# Mutating a nanobody against a DUF6973 domain-containing protein

The target was a DUF6973 domain-containing protein from Flavobacteriaceae, possibly a single domain of the full protein.

Target sequence: MVIPTIIATKNCIRISDHYFPNLHHLNNSSNAFRHALWNILLTKEAYQWNKDFNEALQWAKTITDWHEEFSPNKPLERAMDLHNNAYGRTFVHKMFKRNNIIETDSEKLAKELLPFLTTSKKVSNLNELRTLKNQLVHLI

Starting binder, a 116-residue nanobody (VHH): QLQLVESGGGLVQAGGSMRLSCAASGSVSLHFGGWHRQAPGKQRELVAAILISVADYDDSVKGRFTISRDNTKNTVYLQMNSLKVEDTAVYYCARAEIWNVGNLYWGQGTQVTVSS

Modelled complex:
Amino acid sequence: MVIPTIIATKNCIRISDHYFPNLHHLNNSSNAFRHALWNILLTKEAYQWNKDFNEALQWAKTITDWHEEFSPNKPLERAMDLHNNAYGRTFVHKMFKRNNIIETDSEKLAKELLPFLTTSKKVSNLNELRTLKNQLVHLI
Amino acid sequence: QLQLVESGGGLVQAGGSMRLSCAASGSVSLHFGGWHRQAPGKQRELVAAILISVADYDDSVKGRFTISRDNTKNTVYLQMNSLKVEDTAVYYCARAEIWNVGNLYWGQGTQVTVSS
């Protein structure tokens, strides 16, 4: 699973830099895009490696939870990242159920995600974040 | 500047064991760890890679080598058991930050010699 993780992460960086150069490292909607995309691509690459979609979803969760554990983030920033990570996993799960577009290349998957940035919600505290479902979130 | 310090190499008889270490200096989080080797006249090849607690191995070393990590020491280990003469090579540690995985940090290389 290490090799698929490297491939997914390289593609996530490349695509995020393409659409949002110098912006996706801030706590904005482009960062929300990057976190969701990372989970989509981790799931895609892990599935292609071992042909088990549920294990692929769990791997994406394991990697991204682990990354948040070691990141020096404030509680709201961490909660935002975890929320957007989960959004990405829900997104790719829905795509898989609707006739397996996980075979689609990484650029096409990113294009499917892009429109949902416009519905990303700005939040300022954990209580606001707790009320939100099925949408990306950002702080600035 | 980040430096990788490898240790643990040397001469060992076939069937023996050896442990390589790769410690990173500095405060940078190095999420990816790996070991490559280069035998005389051959290309450098990936032997083992680790991310978190999950490892991938080349088929030639599966069941004999174990890669592991100690995050508190920022160190990656390669435990090599049941060594064969064909394991003789220079072993290179490779490390990376996950969000910069295309830019590997390399160790200096450690000679491992397995005698029959």

Numbering is sequential along each chain and follows no antibody scheme. The target's site was mostly helical and largely hydrophobic, spanning the N-terminal stretch from M1 to I13, R34 and W38, and the stretch from W59 to S71. The starting nanobody reached it with all three binding loops, CDR1, CDR2 and CDR3. All structures and binding effects here were computed; none was measured.

## Trial 1: H31L, L51D, D56V, G102D

After binder mutations H31L, L51D, D56V and G102D, the interface was predicted to be less stable. No reliable pose emerged, leaving the new contacts unknown.

Originally, binder H31 lay against target W66, L51 sat among target V2, T5, I63 and W66, and G102 grazed target K10. Binder D56 hydrogen-bonded to the target backbone at M1, V2 and I3. Valine's side chain cannot make those bonds, and L51D put charge into a hydrophobic patch, but neither effect was isolated. The starting design was kept.

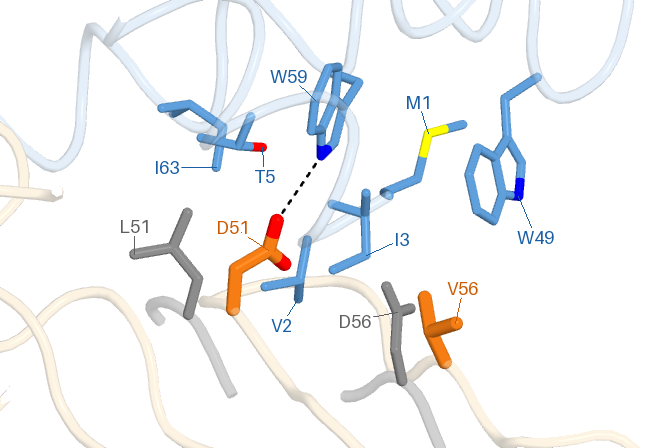
Binder L51D and D56V, with old side chains gray and new ones orange, near target residues in blue, including M1, V2, I3, T5 and I63. In every panel, a dashed line is a polar contact in that particular model; only those that persist from model to model count as bonds in the text.

## Trial 2: H31F, I52P, S53D, V54A

With H31F, I52P, S53D and V54A, the nanobody was expected to be a poorer binder than the best design so far. It could not be placed with confidence. Binder H31 had touched target W66, I52 had met target I63 and W66, and V54 had rested on target W59, while S53 had no regular partner. Proline may have distorted CDR2, though any of the mutations could have contributed. All were dropped.

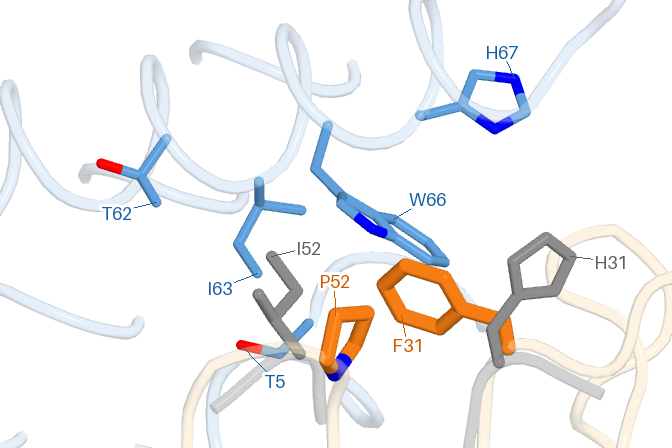
Binder H31F and I52P near target T62, I63, W66 and H67.

## Trial 3: W99M

Introducing W99M into the binder lowered its predicted affinity. In CDR3, W99 had nestled among target T9, C12, I13, R34, W38 and H67, hydrogen-bonding to the last. Methionine lacks both the broad ring and its hydrogen-bond donor, which may explain why no dependable pose was found. W99 stayed.

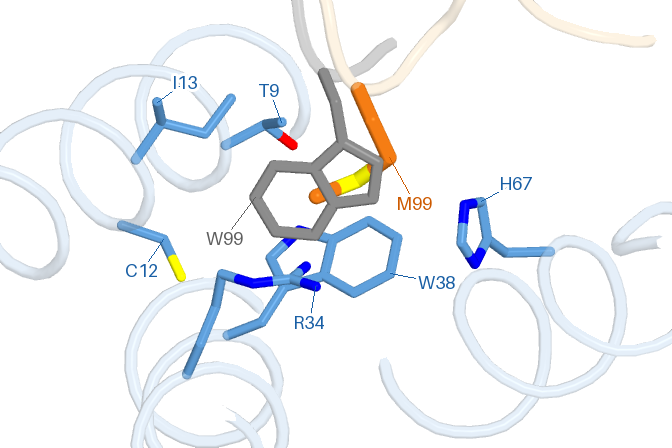
Binder W99M among target T9, C12, I13, R34, W38 and H67.

## Trial 4: A49L

The modelled interface after A49L was about as stable as before. Binder A49, in CDR2, had only brushed target V2, whereas leucine rested against target V2 and I3. There seemed to be room for the larger side chain, but the extra contact brought no clear benefit. Alanine was retained.

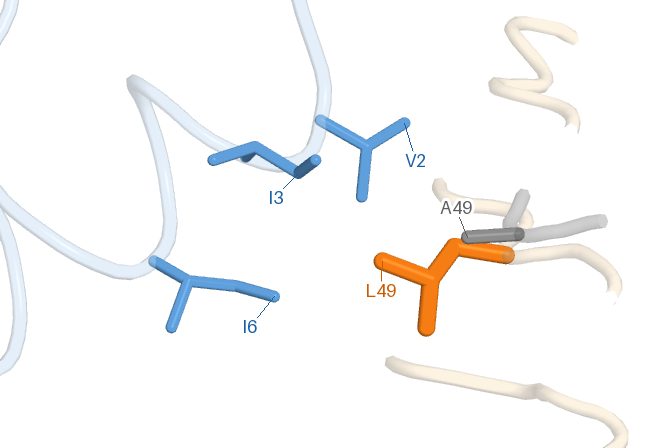
Binder A49L beside target V2, I3 and I6.

## Trial 5: L104P

L104P gave a far better predicted binder than the best design so far. Neither leucine nor proline at this CDR3 position made lasting contact with the target. Elsewhere, binder L46 gained contact with target I3, binder D56 with target M1, and binder I98 with target W66. Proline restricts the backbone, so it may have acted indirectly, holding CDR3 in a shape suited to the site. The mutation was carried forward.

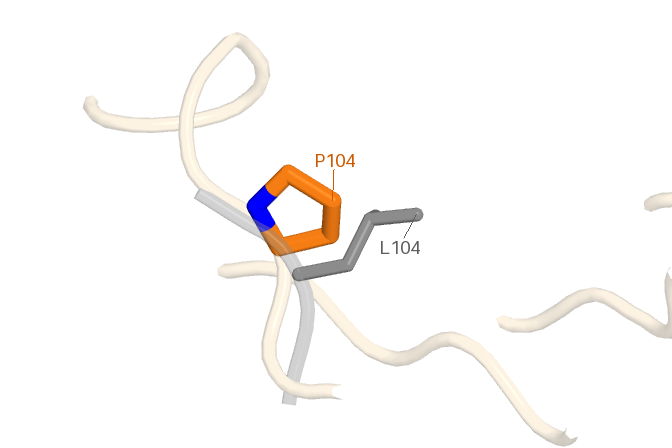
Binder L104P, with no target residue close enough to be drawn.

## Trial 6: A49Y

Introducing A49Y sharply lowered the computed affinity. Binder A49 by now sat against target V2, and tyrosine also reached target I3 and I6. However, the recently gained contacts of binder D56 with target M1 and binder I98 with target W66 disappeared. The rigid ring was perhaps too bulky, shifting the nanobody on its site. It was discarded.

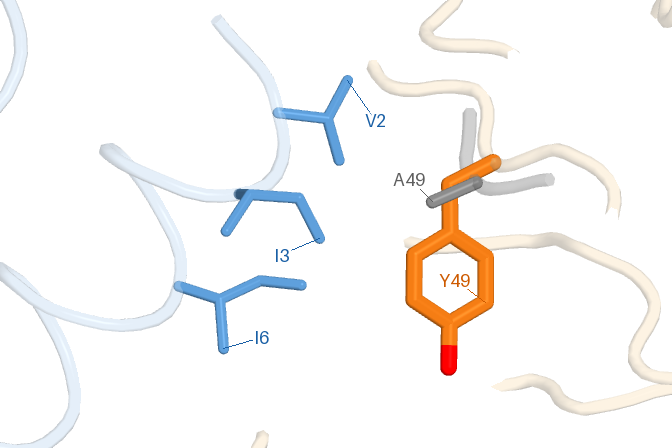
Binder A49Y beside target V2, I3 and I6.

## Trial 7: W99V

After W99V, the predicted interface was less stable. Valine still touched target W38 and H67, but lost the hydrogen bond and the reach to target T9, C12, I13 and R34. Binder I52 and I98 picked up target F70, while binder H31, F32 and V101 lost target W66, T5 and K10, respectively. Like methionine, valine apparently could not fill the space that tryptophan occupied. W99 was kept.

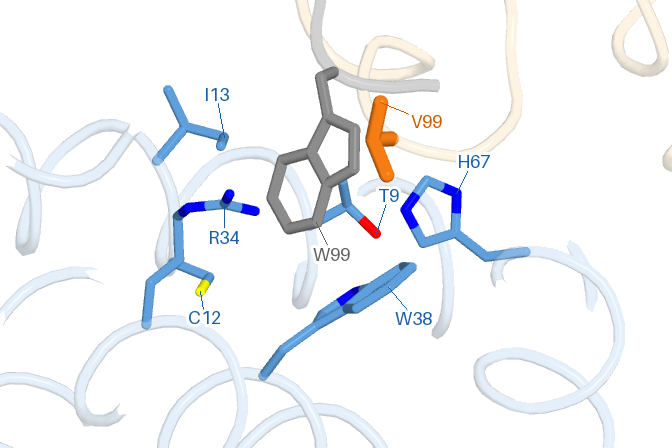
Binder W99V among target T9, C12, I13, R34, W38 and H67.

## Trial 8: H31Y

H31Y was predicted to give a poorer binder than the best design so far. In CDR1, H31 had contacted target W66 and F70. Tyrosine kept W66 but exchanged F70 for target H67, with which it formed a hydrogen bond, and binder I98 parted from target W66. The longer side chain may have fitted less well despite its new bond. Histidine remained.

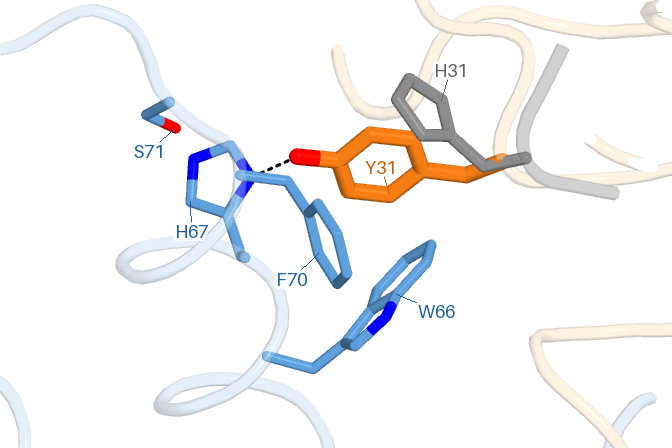
Binder H31Y near target W66, H67, F70 and S71.

## Trial 9: I52P

Introducing I52P alone greatly lowered the predicted affinity. Binder I52 had leaned on target W66, and the proline variant yielded no trustworthy pose. Proline removes a backbone hydrogen-bond donor and limits loop geometry, a constraint that seemed to suit binder position 104 but not this part of CDR2. The mutation was dropped.

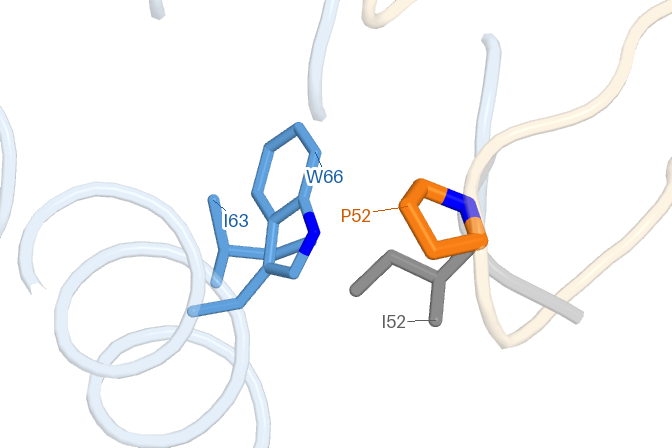
Binder I52P near target I63 and W66.

## Trial 10: I52R

The interface after I52R was computed to be more stable. Binder R52 lay against target W66 just as isoleucine had, so the contacts did not explain the gain. Arginine can form a cation–π interaction with tryptophan while leaving its charge partly solvated, which was one possible reason. I52R joined L104P in the best design so far.

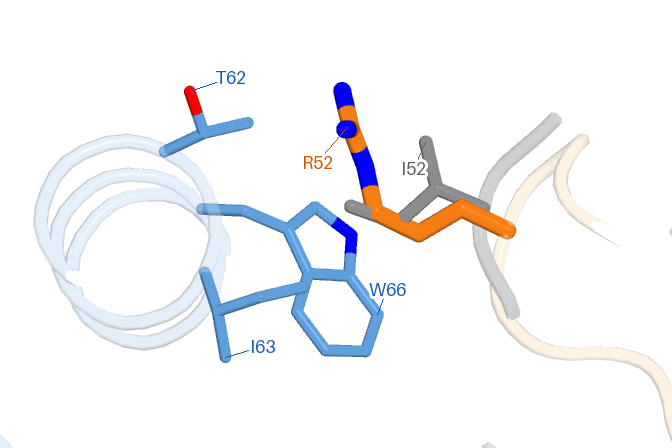
Binder I52R near target T62, I63 and W66.

## Trial 11: A49G

With A49G, the nanobody was expected to bind more poorly than the best design so far. Alanine's methyl group had rested on target V2, which glycine hardly reached. Binder L51 gained target I63, while binder I98 lost target W66. Removing the methyl may have left a gap or loosened the backbone. Alanine stayed.

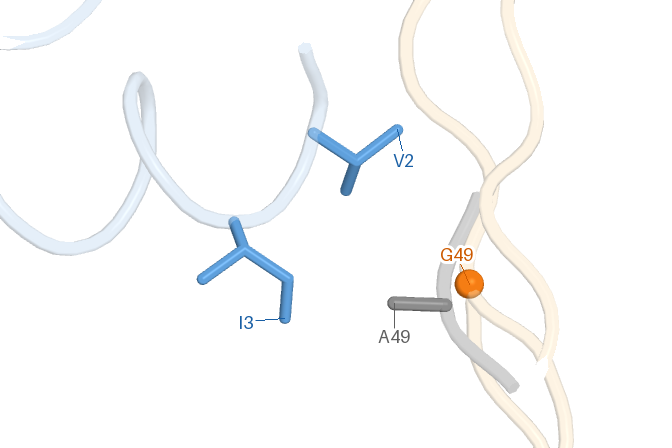
Binder A49G beside target V2 and I3.

## Trial 12: F32Y, V54M, D56M, V101I

Introducing F32Y, V54M, D56M and V101I lowered the modelled affinity. Binder M56 still touched target V2 and I3 but lacked aspartate's hydrogen bonds to the target backbone. Binder Y32 kept target I6 and lost T5, binder M54 added target M1, and binder I101 kept valine's partners.

Elsewhere, binder S29 gained contact with target F70, including a hydrogen bond to its backbone, and binder R52 reached target T62. Binder L46, A49 and I98 lost target I3, V2 and W66, respectively. Losing the aspartate's bonds was a plausible cause, though not an isolated one. None of the mutations was kept.

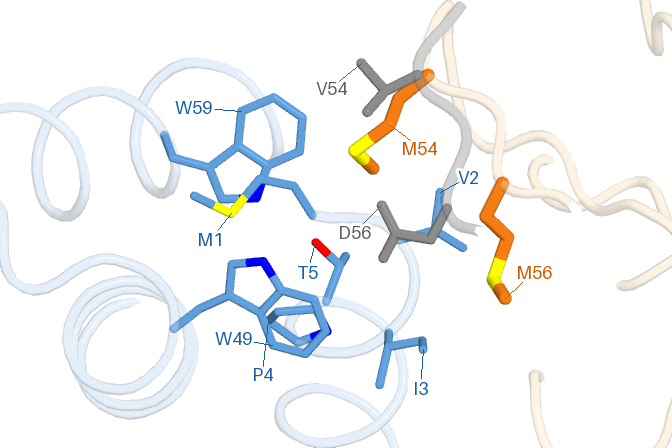
Binder D56M and V54M near target M1, V2, I3 and W59.

## Trial 13: A49L

After A49L, now alongside I52R and L104P, the predicted interface was about as stable as before. Leucine touched target V2 and I6. Binder S29 gained target F70, and binder H31 gained contact with target H67 and a hydrogen bond to target S71. Binder L46, V54 and I98 lost target I3, V2 and W66, respectively. Gains and losses apparently balanced, and the mutation was not adopted.

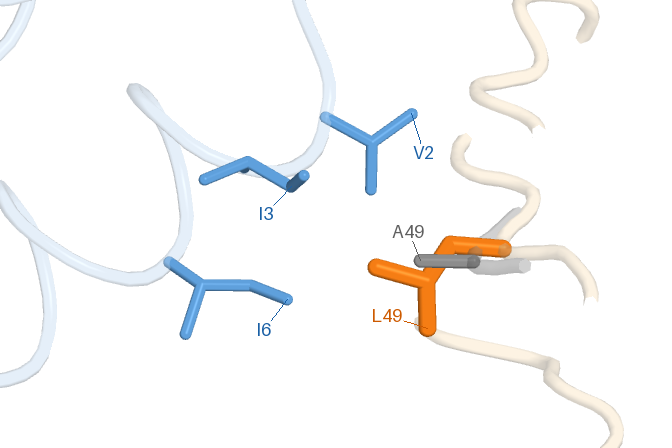
Binder A49L with target V2, I3 and I6.

## Trial 14: V101E

V101E gave a far poorer predicted binder than the best design so far. In CDR3, V101 had fitted against target I6, T9 and K10. Glutamate only skimmed I6 and K10, and binder V54 lost target V2. Although a nearby lysine might suggest a salt bridge, this spot seemed to need nonpolar contact with the helix face, where burying a charge would be costly. Valine was retained.

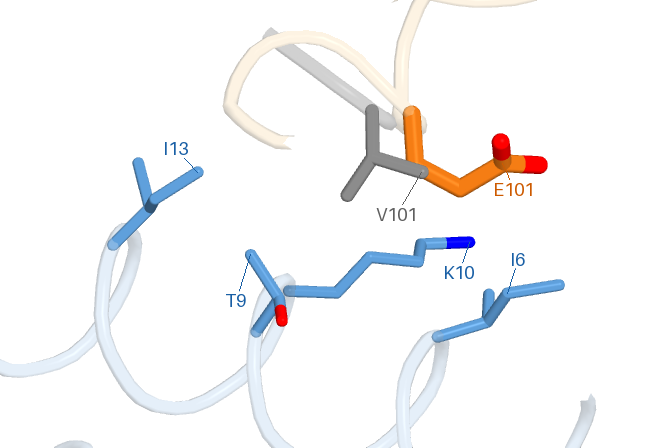
Binder V101E near target I6, T9, K10 and I13.

## Trial 15: A49L, L51I, I98V, G102Q

Introducing A49L, L51I, I98V and G102Q raised the predicted affinity. Binder L49 added target I6 to its contact with V2. Binder I51 kept target V2 and W66, gave up T5 and reached W59 and I63. Binder V98 retained target W38 but lost W66 and H67. Binder Q102 lay against target I13, whereas glycine had merely grazed target K10.

Binder S29 and H31 gained hydrogen bonds to the target's F70 backbone and H67, respectively. Binder L46 and D56 lost packing against target I3, and binder V54 lost target V2. Broader coverage of the hydrophobic helices may have helped, but no single mutation could be credited. All were carried forward.

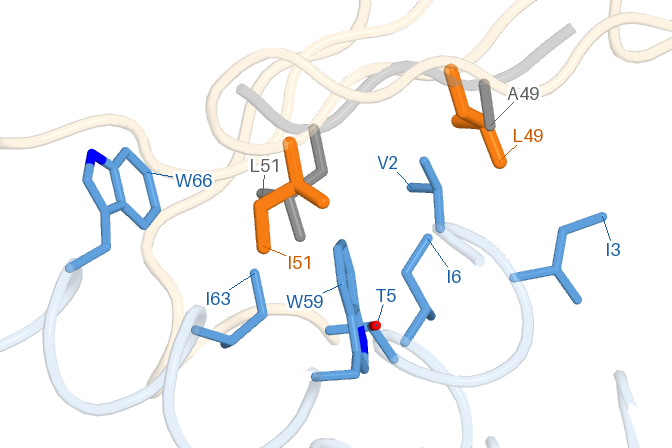
Binder L51I and A49L near target V2, I6, W59, I63 and W66.

## The final design

The best design overall carried A49L, L51I, I52R, I98V, G102Q and L104P. It was predicted to bind far better than the starting nanobody, and its interface was modelled with confidence.

Final sequence: QLQLVESGGGLVQAGGSMRLSCAASGSVSLHFGGWHRQAPGKQRELVALIIRSVADYDDSVKGRFTISRDNTKNTVYLQMNSLKVEDTAVYYCARAEVWNVQNPYWGQGTQVTVSS

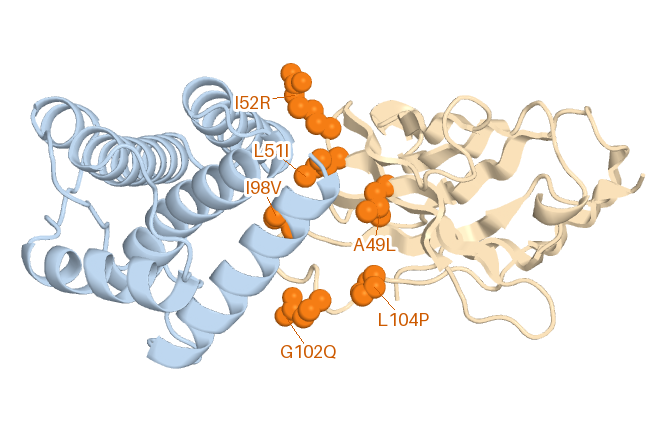
The whole final complex, with the target pale blue, the binder pale orange and side chains that differ from the start as orange spheres.

## What this target wants from a binder

The predictions favored a hydrophobic core with a few well-placed hydrogen bonds. In the binder's CDR3, they preferred tryptophan at 99, lying among target C12, I13, R34 and W38 and bonding to H67. They also preferred nonpolar valine at 101, against target I6, T9 and K10, and proline at 104, probably for loop shape.

Around target W66, they favored histidine at binder position 31 and arginine at 52. Binder position 49 accepted alanine or leucine beside target V2. Other preferences were less certain because they were tested only in combination: binder D56 for bonding to the target's N-terminal backbone, a branched hydrophobic residue at 51, F32 against target T5 and I6, V54 against target W59, V98 against target W38, and Q102 against target I13.

The binder changes that the predictions argued against were shrinking W99, placing glutamate at 101, proline at 52 or tyrosine at 31, and using either glycine or tyrosine at 49.